A minibinder against a DUF1820 domain-containing protein

The starting design was a helical minibinder of 68 residues that rested its first and third helices against a DUF1820 domain-containing protein from Gammaproteobacteria. All structures and changes in binding described here were computed, not measured.

Target sequence: MSVMAVEEPIYRVVFVNQDKVYELYVRHVYQSDLWGFLELEGFVFGSRTELLVDPSEEKLRQQFGEVKRTYVPMHAVIRIDEVRQSGVAKISEAKGTITPFPVMPPKKST

Starting binder: SPILERLYEGEYEILKSELEAGGAKELERKLEAAFRKWEKEVAAGDVDANTRFFDDMMAIRAEFAALQ

Computed backbone of the complex, before any changes:
């Protein structure tokens, strides 16, 4: 019944890690067995119309190109969108007061 | 983000199920209140809604664990 034209969805995930904002494209997003974490799986790089090498994407390709899955704390994730096709992966400096996941003090310092 | 919101709902449902199984009615009520607040904050575009809700759920999990 199904037509072969149906493609699996791609997800654009934006999250903060170590003072940087990551925009990555993955095929799967799961809740982890570890409560409070997401699993990102199936990284997608490159654009169908890309004519230039994007230095930011090339750095991310080197970082994630052989990664099968990675775990991200849920509250470090800014947004997730299902998209029709992948875009250019990006990494940029987080400006202002954006902080990494373990920033919340588990208790008062005293 | 509808997908991210669905994932937060998933964490809520897991915790709700644990509280129900444990008979923790006071914590169930507290969780339900936090969830309704979160829904309103998300609808209003509050950028901190997810962080607050996550913190609320972690606190409830800690309280539930202490009752065991």
């Amino acid at each position: 019944m199904s037509v072969m034209a149906v493609e699996e969805p791609i997800y654009r995930v934006v999250f903060v890690n170590q003072d940087k904002v990551y925009e990555l494209y993955v095929r799967h997003v799961y809740q982890s067995d570890l409560w409070g974490f997401l699993e990102l799986e199936g990284f997608v790089f490159g654009s169908r119309t890309e004519l230039l090498v994007d230095p930011s994407e090339e750095k991310l390709r080197q970082q994630f190109g052989e990664v099968k899955r990675t775990y991200v704390p849920m509250h470090a994730v800014i947004r997730i969108d299902e998209v029709r096709q992948s875009g250019v992966a990006k990494i940029s400096e987080a400006k202002g007061t954006i902080t990494p996941f373990p920033v919340m003090p588990p208790k008062k310092s005293t | 983000s509808p997908i991210l919101e669905r994932l937060y709902e998933g964490e809520y449902e897991i915790l709700k199920s644990e509280l129900e199984a444990g008979g923790a009615k006071e914590l169930e009520r507290k969780l339900e209140a936090a969830f309704r607040k979160w829904e309103k904050e998300v609808a209003a575009g509050d950028v901190d809604a997810n962080t607050r809700f996550f913190d609320d759920m972690m606190a409830i999990r800690a309280e539930f664990a202490a009752l065991q």

At the binder's N-terminus, S1, I3, L4 and L7 covered a patch made largely of target strands, including Y11, Q31, L38 and I80, while binder Y8 met target M74. The target's loop residue W35 was surrounded by binder E11 and I14 from helix 1 and F54, M57, M58 and R61 from helix 3. This design was the first baseline, and each variant mutated whichever binder held that place.

The L4V mutation severely compromised predicted affinity for the target. In helix 1, L4 had leaned on target V77 and I80, and with valine the binder could not be placed reliably. The shorter, beta-branched side chain may have lacked the reach or suited the helix less well.

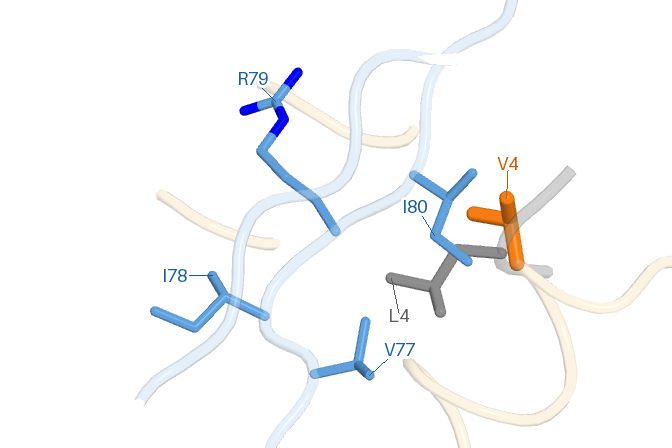
L4V beside target V77 and I80, with the old side chain gray, the new one orange and target residues blue. Only one of the repeated predictions is pictured each time, with dashes for its possible hydrogen bonds; the description keeps to bonds found in a majority of the models.

With E11V in place, the modelled target was engaged far worse than by the baseline. The glutamate had hydrogen-bonded to target Q31, W35 and the backbone of G36, and had touched M74. No dependable pose emerged, perhaps because valine could neither make those side-chain bonds nor reach far enough to compensate by packing.

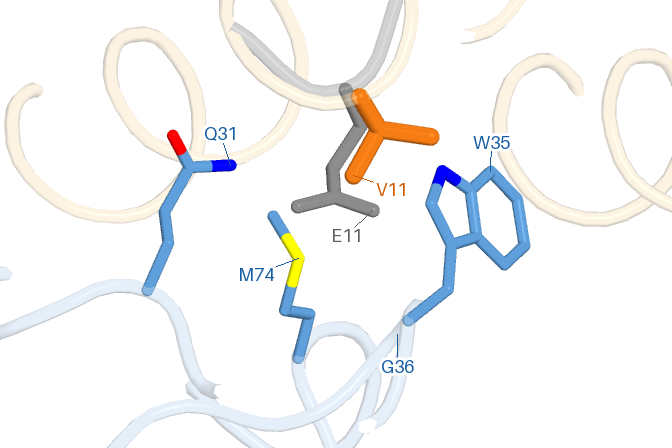
E11V overlaid on the earlier pose, with target Q31, W35, G36 and M74.

The model said I14E strengthened the interface with the target. Isoleucine had only rested against target W35, whereas glutamate kept that contact and added a hydrogen bond to target Q31. That polar link plausibly outweighed the loss of binder Y8's hydrogen bond to the target M74 backbone. I14E entered the baseline.

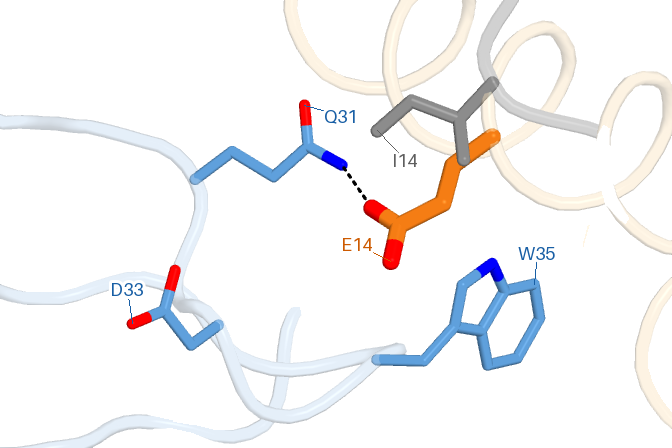
I14E with target Q31, D33 and W35.

As for E11K, predicted binding went down sharply, and no clear binding mode remained. Lysine reversed the charge and could not accept hydrogen bonds as the carboxylate could, so it probably made a poor partner for target Q31, W35 and G36.

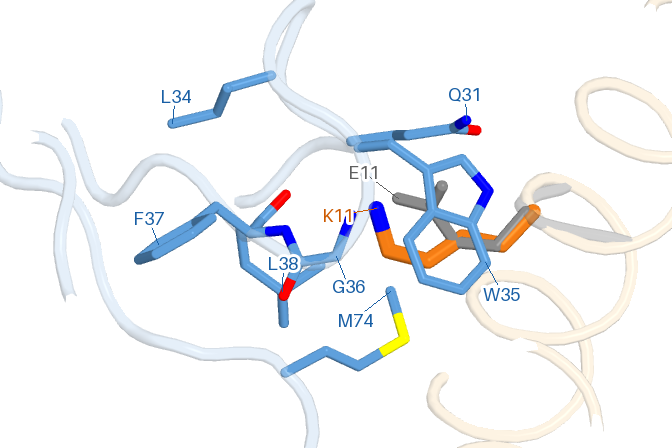
E11K overlaid on the earlier pose, near target Q31, W35, G36 and M74.

In the L7N+E14I+M57L variant, the binder's computed hold on the target was far weaker, and its placement was uncertain. Binder L7 had lain against target Y30, Q31 and L38, E14 had bonded to Q31, and M57 had touched W35. A polar residue in place of L7 was a plausible liability, but its effect could not be separated from the reversal of I14E or the change at 57.

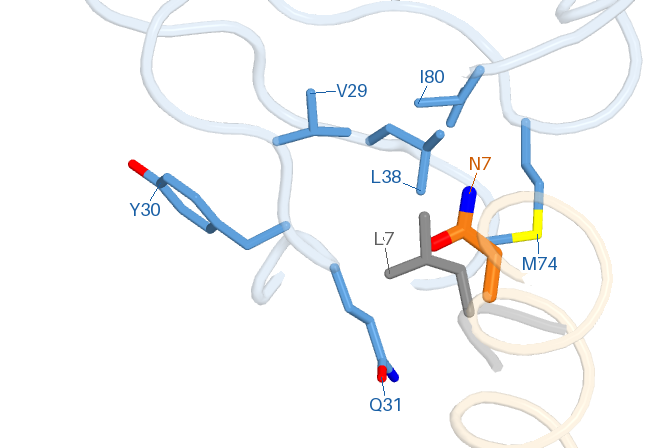
L7N overlaid on the earlier pose, among target Y30, Q31, L38 and I80.

The L4H mutation cut expected affinity drastically and left no trustworthy pose. A polar imidazole was probably a poor substitute for leucine against the aliphatic surface of target V77 and I80.

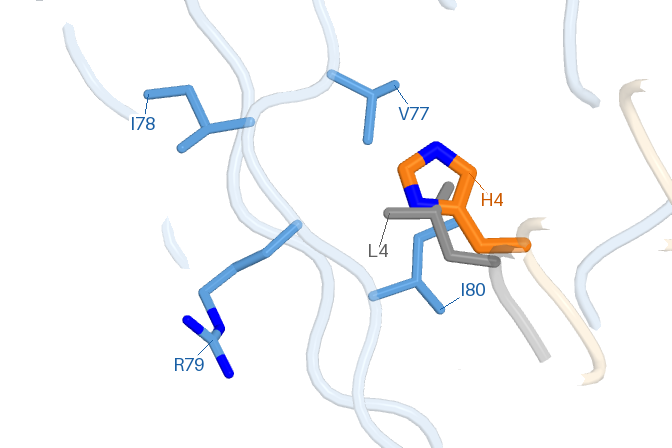
L4H beside target V77, I78, R79 and I80.

With M58V in place, the target was predicted to be engaged about as well as by the baseline. Valine touched target W35 from helix 3 as methionine had, suggesting that this contact did not need a long side chain. The mutation was not carried forward.

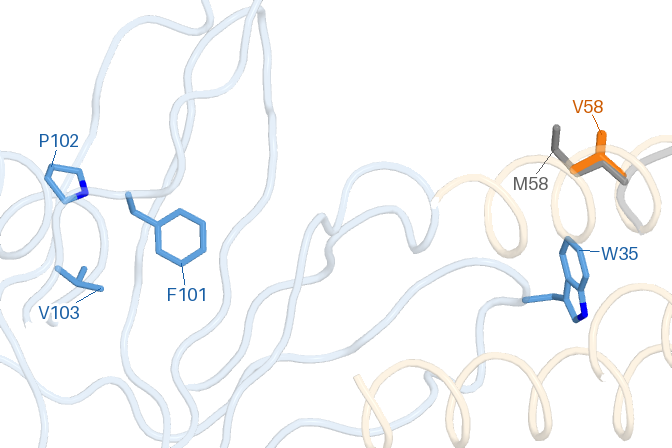
M58V with target W35, F101, P102 and V103.

According to the model, M57H greatly weakened the interface. Histidine still met target W35, and binder Y8 regained its bond to the M74 backbone. However, binder L7 lost target Y30, and binder E11 lost its backbone hydrogen bond to W35 and its bond to the G36 backbone. A change in helix 3 thus seemed to disturb the seating of helix 1.

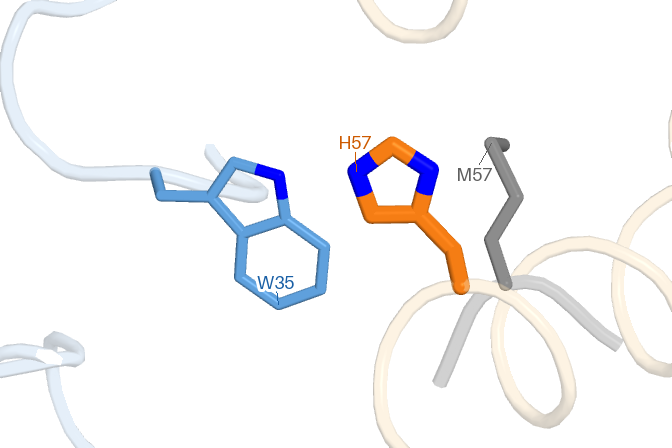
M57H next to target W35.

For M57W, computed binding fell steeply, with no credible docking arrangement. Taken with M57H, this suggested that the space beside target W35 suited a flexible methionine better than a rigid ring.

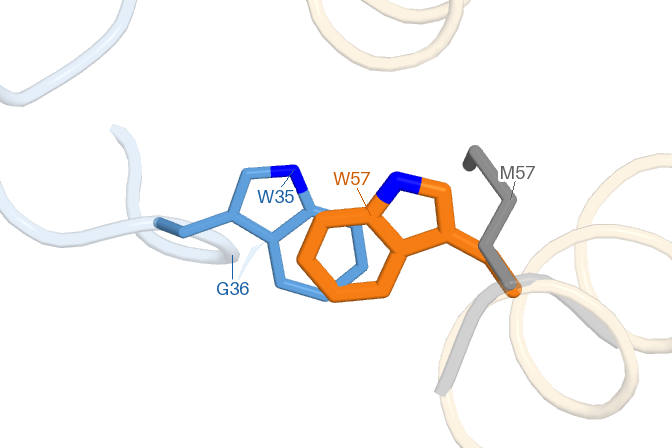
M57W overlaid on the earlier pose, with target W35 and G36.

In the L4Y+L7T+E11Y variant, the binder's predicted hold was much weaker. These mutations replaced both leucines facing the target's strands, along with the glutamate bonded to its W35 loop. The pose was too uncertain to show which mattered most.

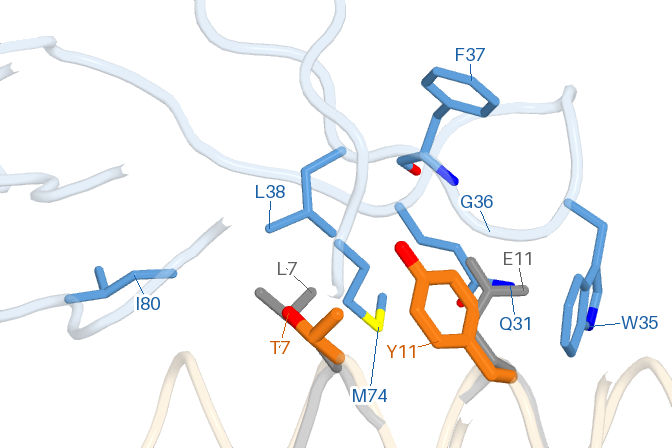
E11Y and L7T overlaid on the earlier pose, near target Q31, W35, L38 and M74.

The Y8F+G10R+E14M mutations badly compromised modelled affinity. F8 stayed against target M74, and R10 hydrogen-bonded to target Q31, which glycine had only grazed. M14, however, made no lasting contact, and binder L7 lost target Y30. The new bond to Q31 apparently could not offset the losses, though no single mutation could be blamed.

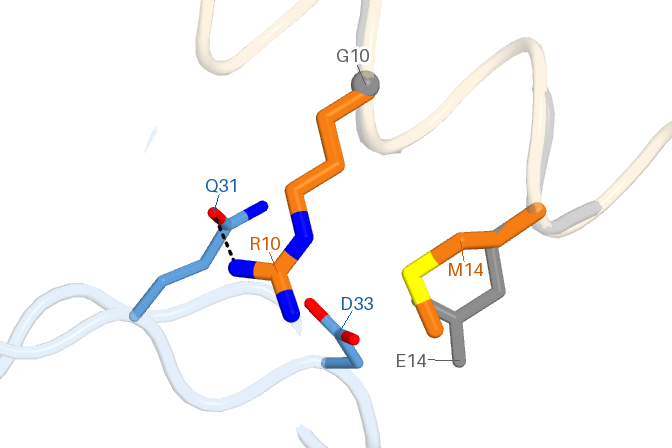
E14M and G10R near target Q31 and D33, with the old binder overlaid on the new pose.

With L4Y alone, predicted engagement of the target was far poorer than for the baseline. Tyrosine still touched target V77 and I80 and even hydrogen-bonded to the V77 backbone, but binder I3 lost target E82 and binder E14 lost its bond to Q31. Fitting the larger ring may have nudged the helix out of position.

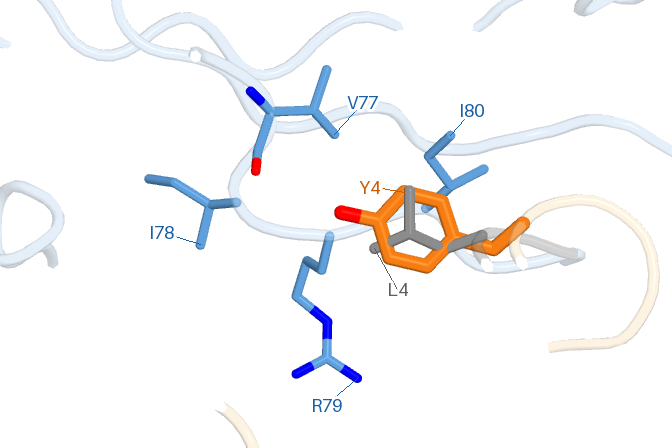
L4Y beside target V77, I78, R79 and I80.

The model said G10D+E11R+E14Y weakened the interface severely, and it gave no reliable placement. Both glutamates that had bonded to target Q31 were gone. Arginine at 11 recalled the charge reversal of E11K, though the other mutations may also have contributed.

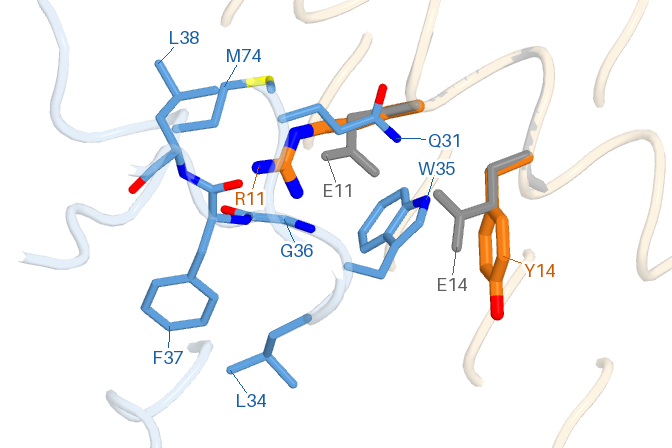
E11R and E14Y overlaid on the earlier pose, near target Q31, W35 and G36.

On making L7F, predicted binding went up. Phenylalanine kept leucine's contacts with target Y30, Q31 and L38 and reached V29 and I80 as well. The broader ring probably filled this largely hydrophobic patch of strands more completely. L7F joined I14E in the baseline.

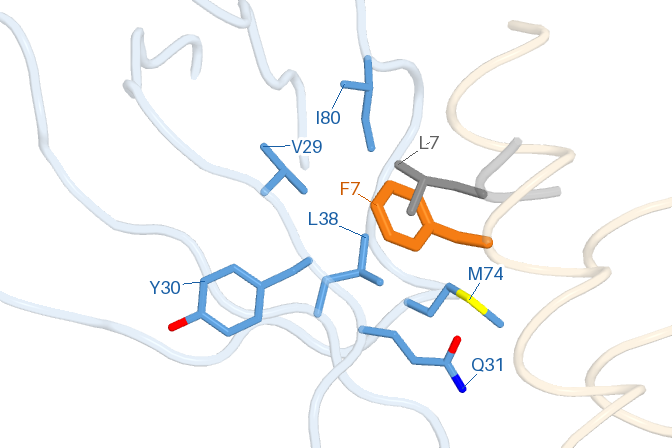
L7F among target V29, Y30, Q31, L38, M74 and I80.

In the D55F variant, the binder's computed grip was far weaker, and its position was unresolved. D55, in helix 3, had made no persistent contact with the target, so the contacts did not explain the drop.

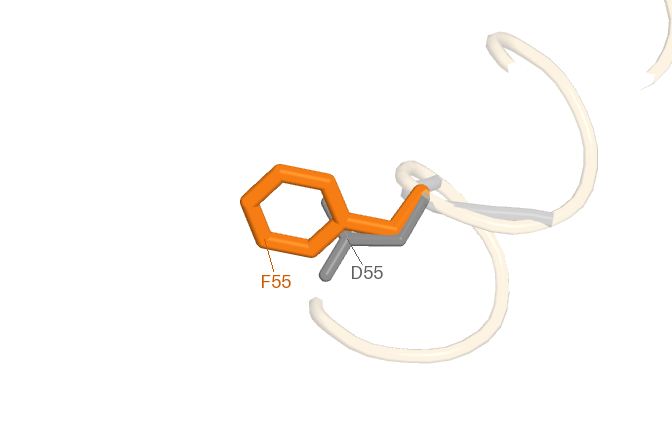
D55F overlaid on the earlier pose, with no target residue close enough to be drawn.

The I3V+E11W+R52V mutations heavily compromised predicted affinity, and the binder shifted on the target. V3 kept target I80 but gave up isoleucine's contacts with Y11, D81 and E82. Binder W11 spread across target Q31 and W35 through L38 without glutamate's side-chain hydrogen bonds, while position 52 had no regular partner before or after. Lost packing at 3 or added bulk at 11 could each have contributed.

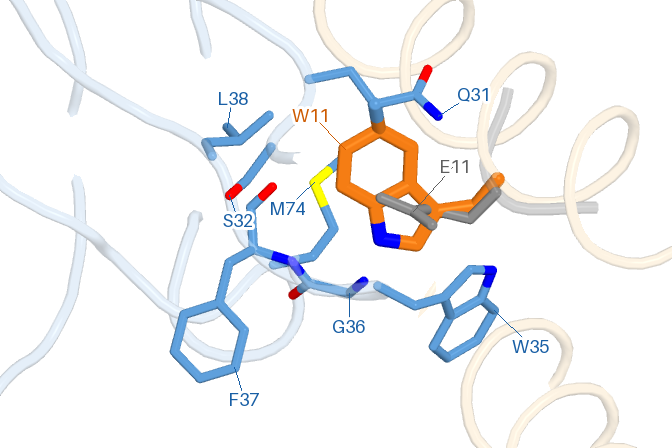
E11W with target Q31, W35, G36, F37 and L38.

With E11L+D55F+M58A in place, the modelled target was engaged better than by the baseline, and all three mutations were kept. L11 gave up glutamate's side-chain hydrogen bonds but retained the backbone bond to target W35 and nestled against W35, G36 and M74. F55 reached target F101, while A58 only brushed W35. Around target M74, binder F7 gained contact, Y8 recovered its hydrogen bond and F54 lost contact. Since D55F alone had fared so poorly, its effect evidently depended on its companions. The small alanine a helical turn away may have made room for the ring, but no variant isolated that idea.

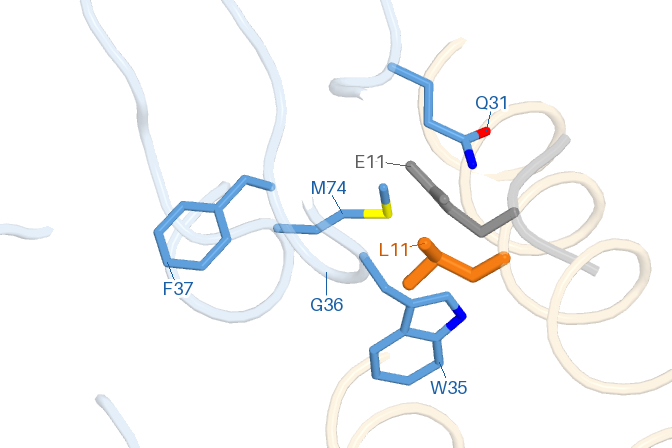
E11L with target Q31, W35, G36, F37 and M74.

The best design overall was L7F+E11L+I14E+D55F+M58A. It was predicted to bind far better than the start, and its interface was modelled with confidence.

Final binder: SPILERFYEGLYEELKSELEAGGAKELERKLEAAFRKWEKEVAAGDVDANTRFFFDMAAIRAEFAALQ

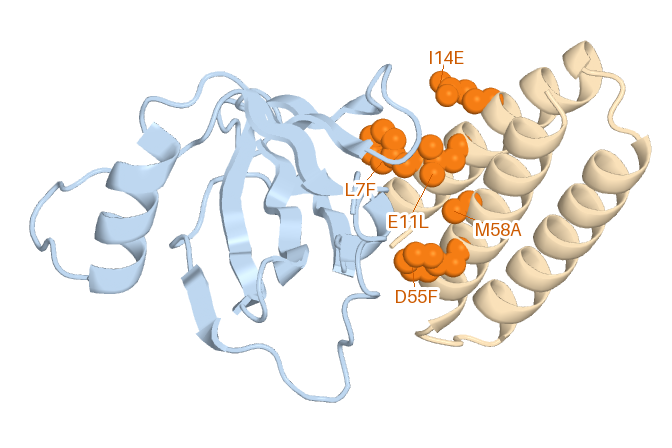
The whole final complex, with the target pale blue, the binder pale orange and side chains that differ from the start as orange spheres.

Taken together, the predictions favored a binder that laid well-fitted hydrophobic side chains across the target's strands and enclosed its W35. On helix 1, that meant leucine at 4 against target V77 and phenylalanine at 7 against V29, L38 and I80. Binder I3 and Y8 supported these, although neither was varied alone. Position 14 favored glutamate, which could bond to target Q31 while touching W35. Position 11 accepted either a hydrogen-bonding glutamate or, alongside F55 and A58, a leucine packed against the loop.

On helix 3, the predictions favored keeping the flexible M57 beside target W35, where the untested binder residues F54 and R61 also sat. Position 58 tolerated a smaller side chain, and phenylalanine at 55 reached target F101 only in combination with E11L+M58A. The changes they argued against were valine, histidine or tyrosine at 4, valine or a positive charge at 11, rings at 57, and D55F on its own. Aromatics at 11 also looked unpromising, though they were tried only with other mutations.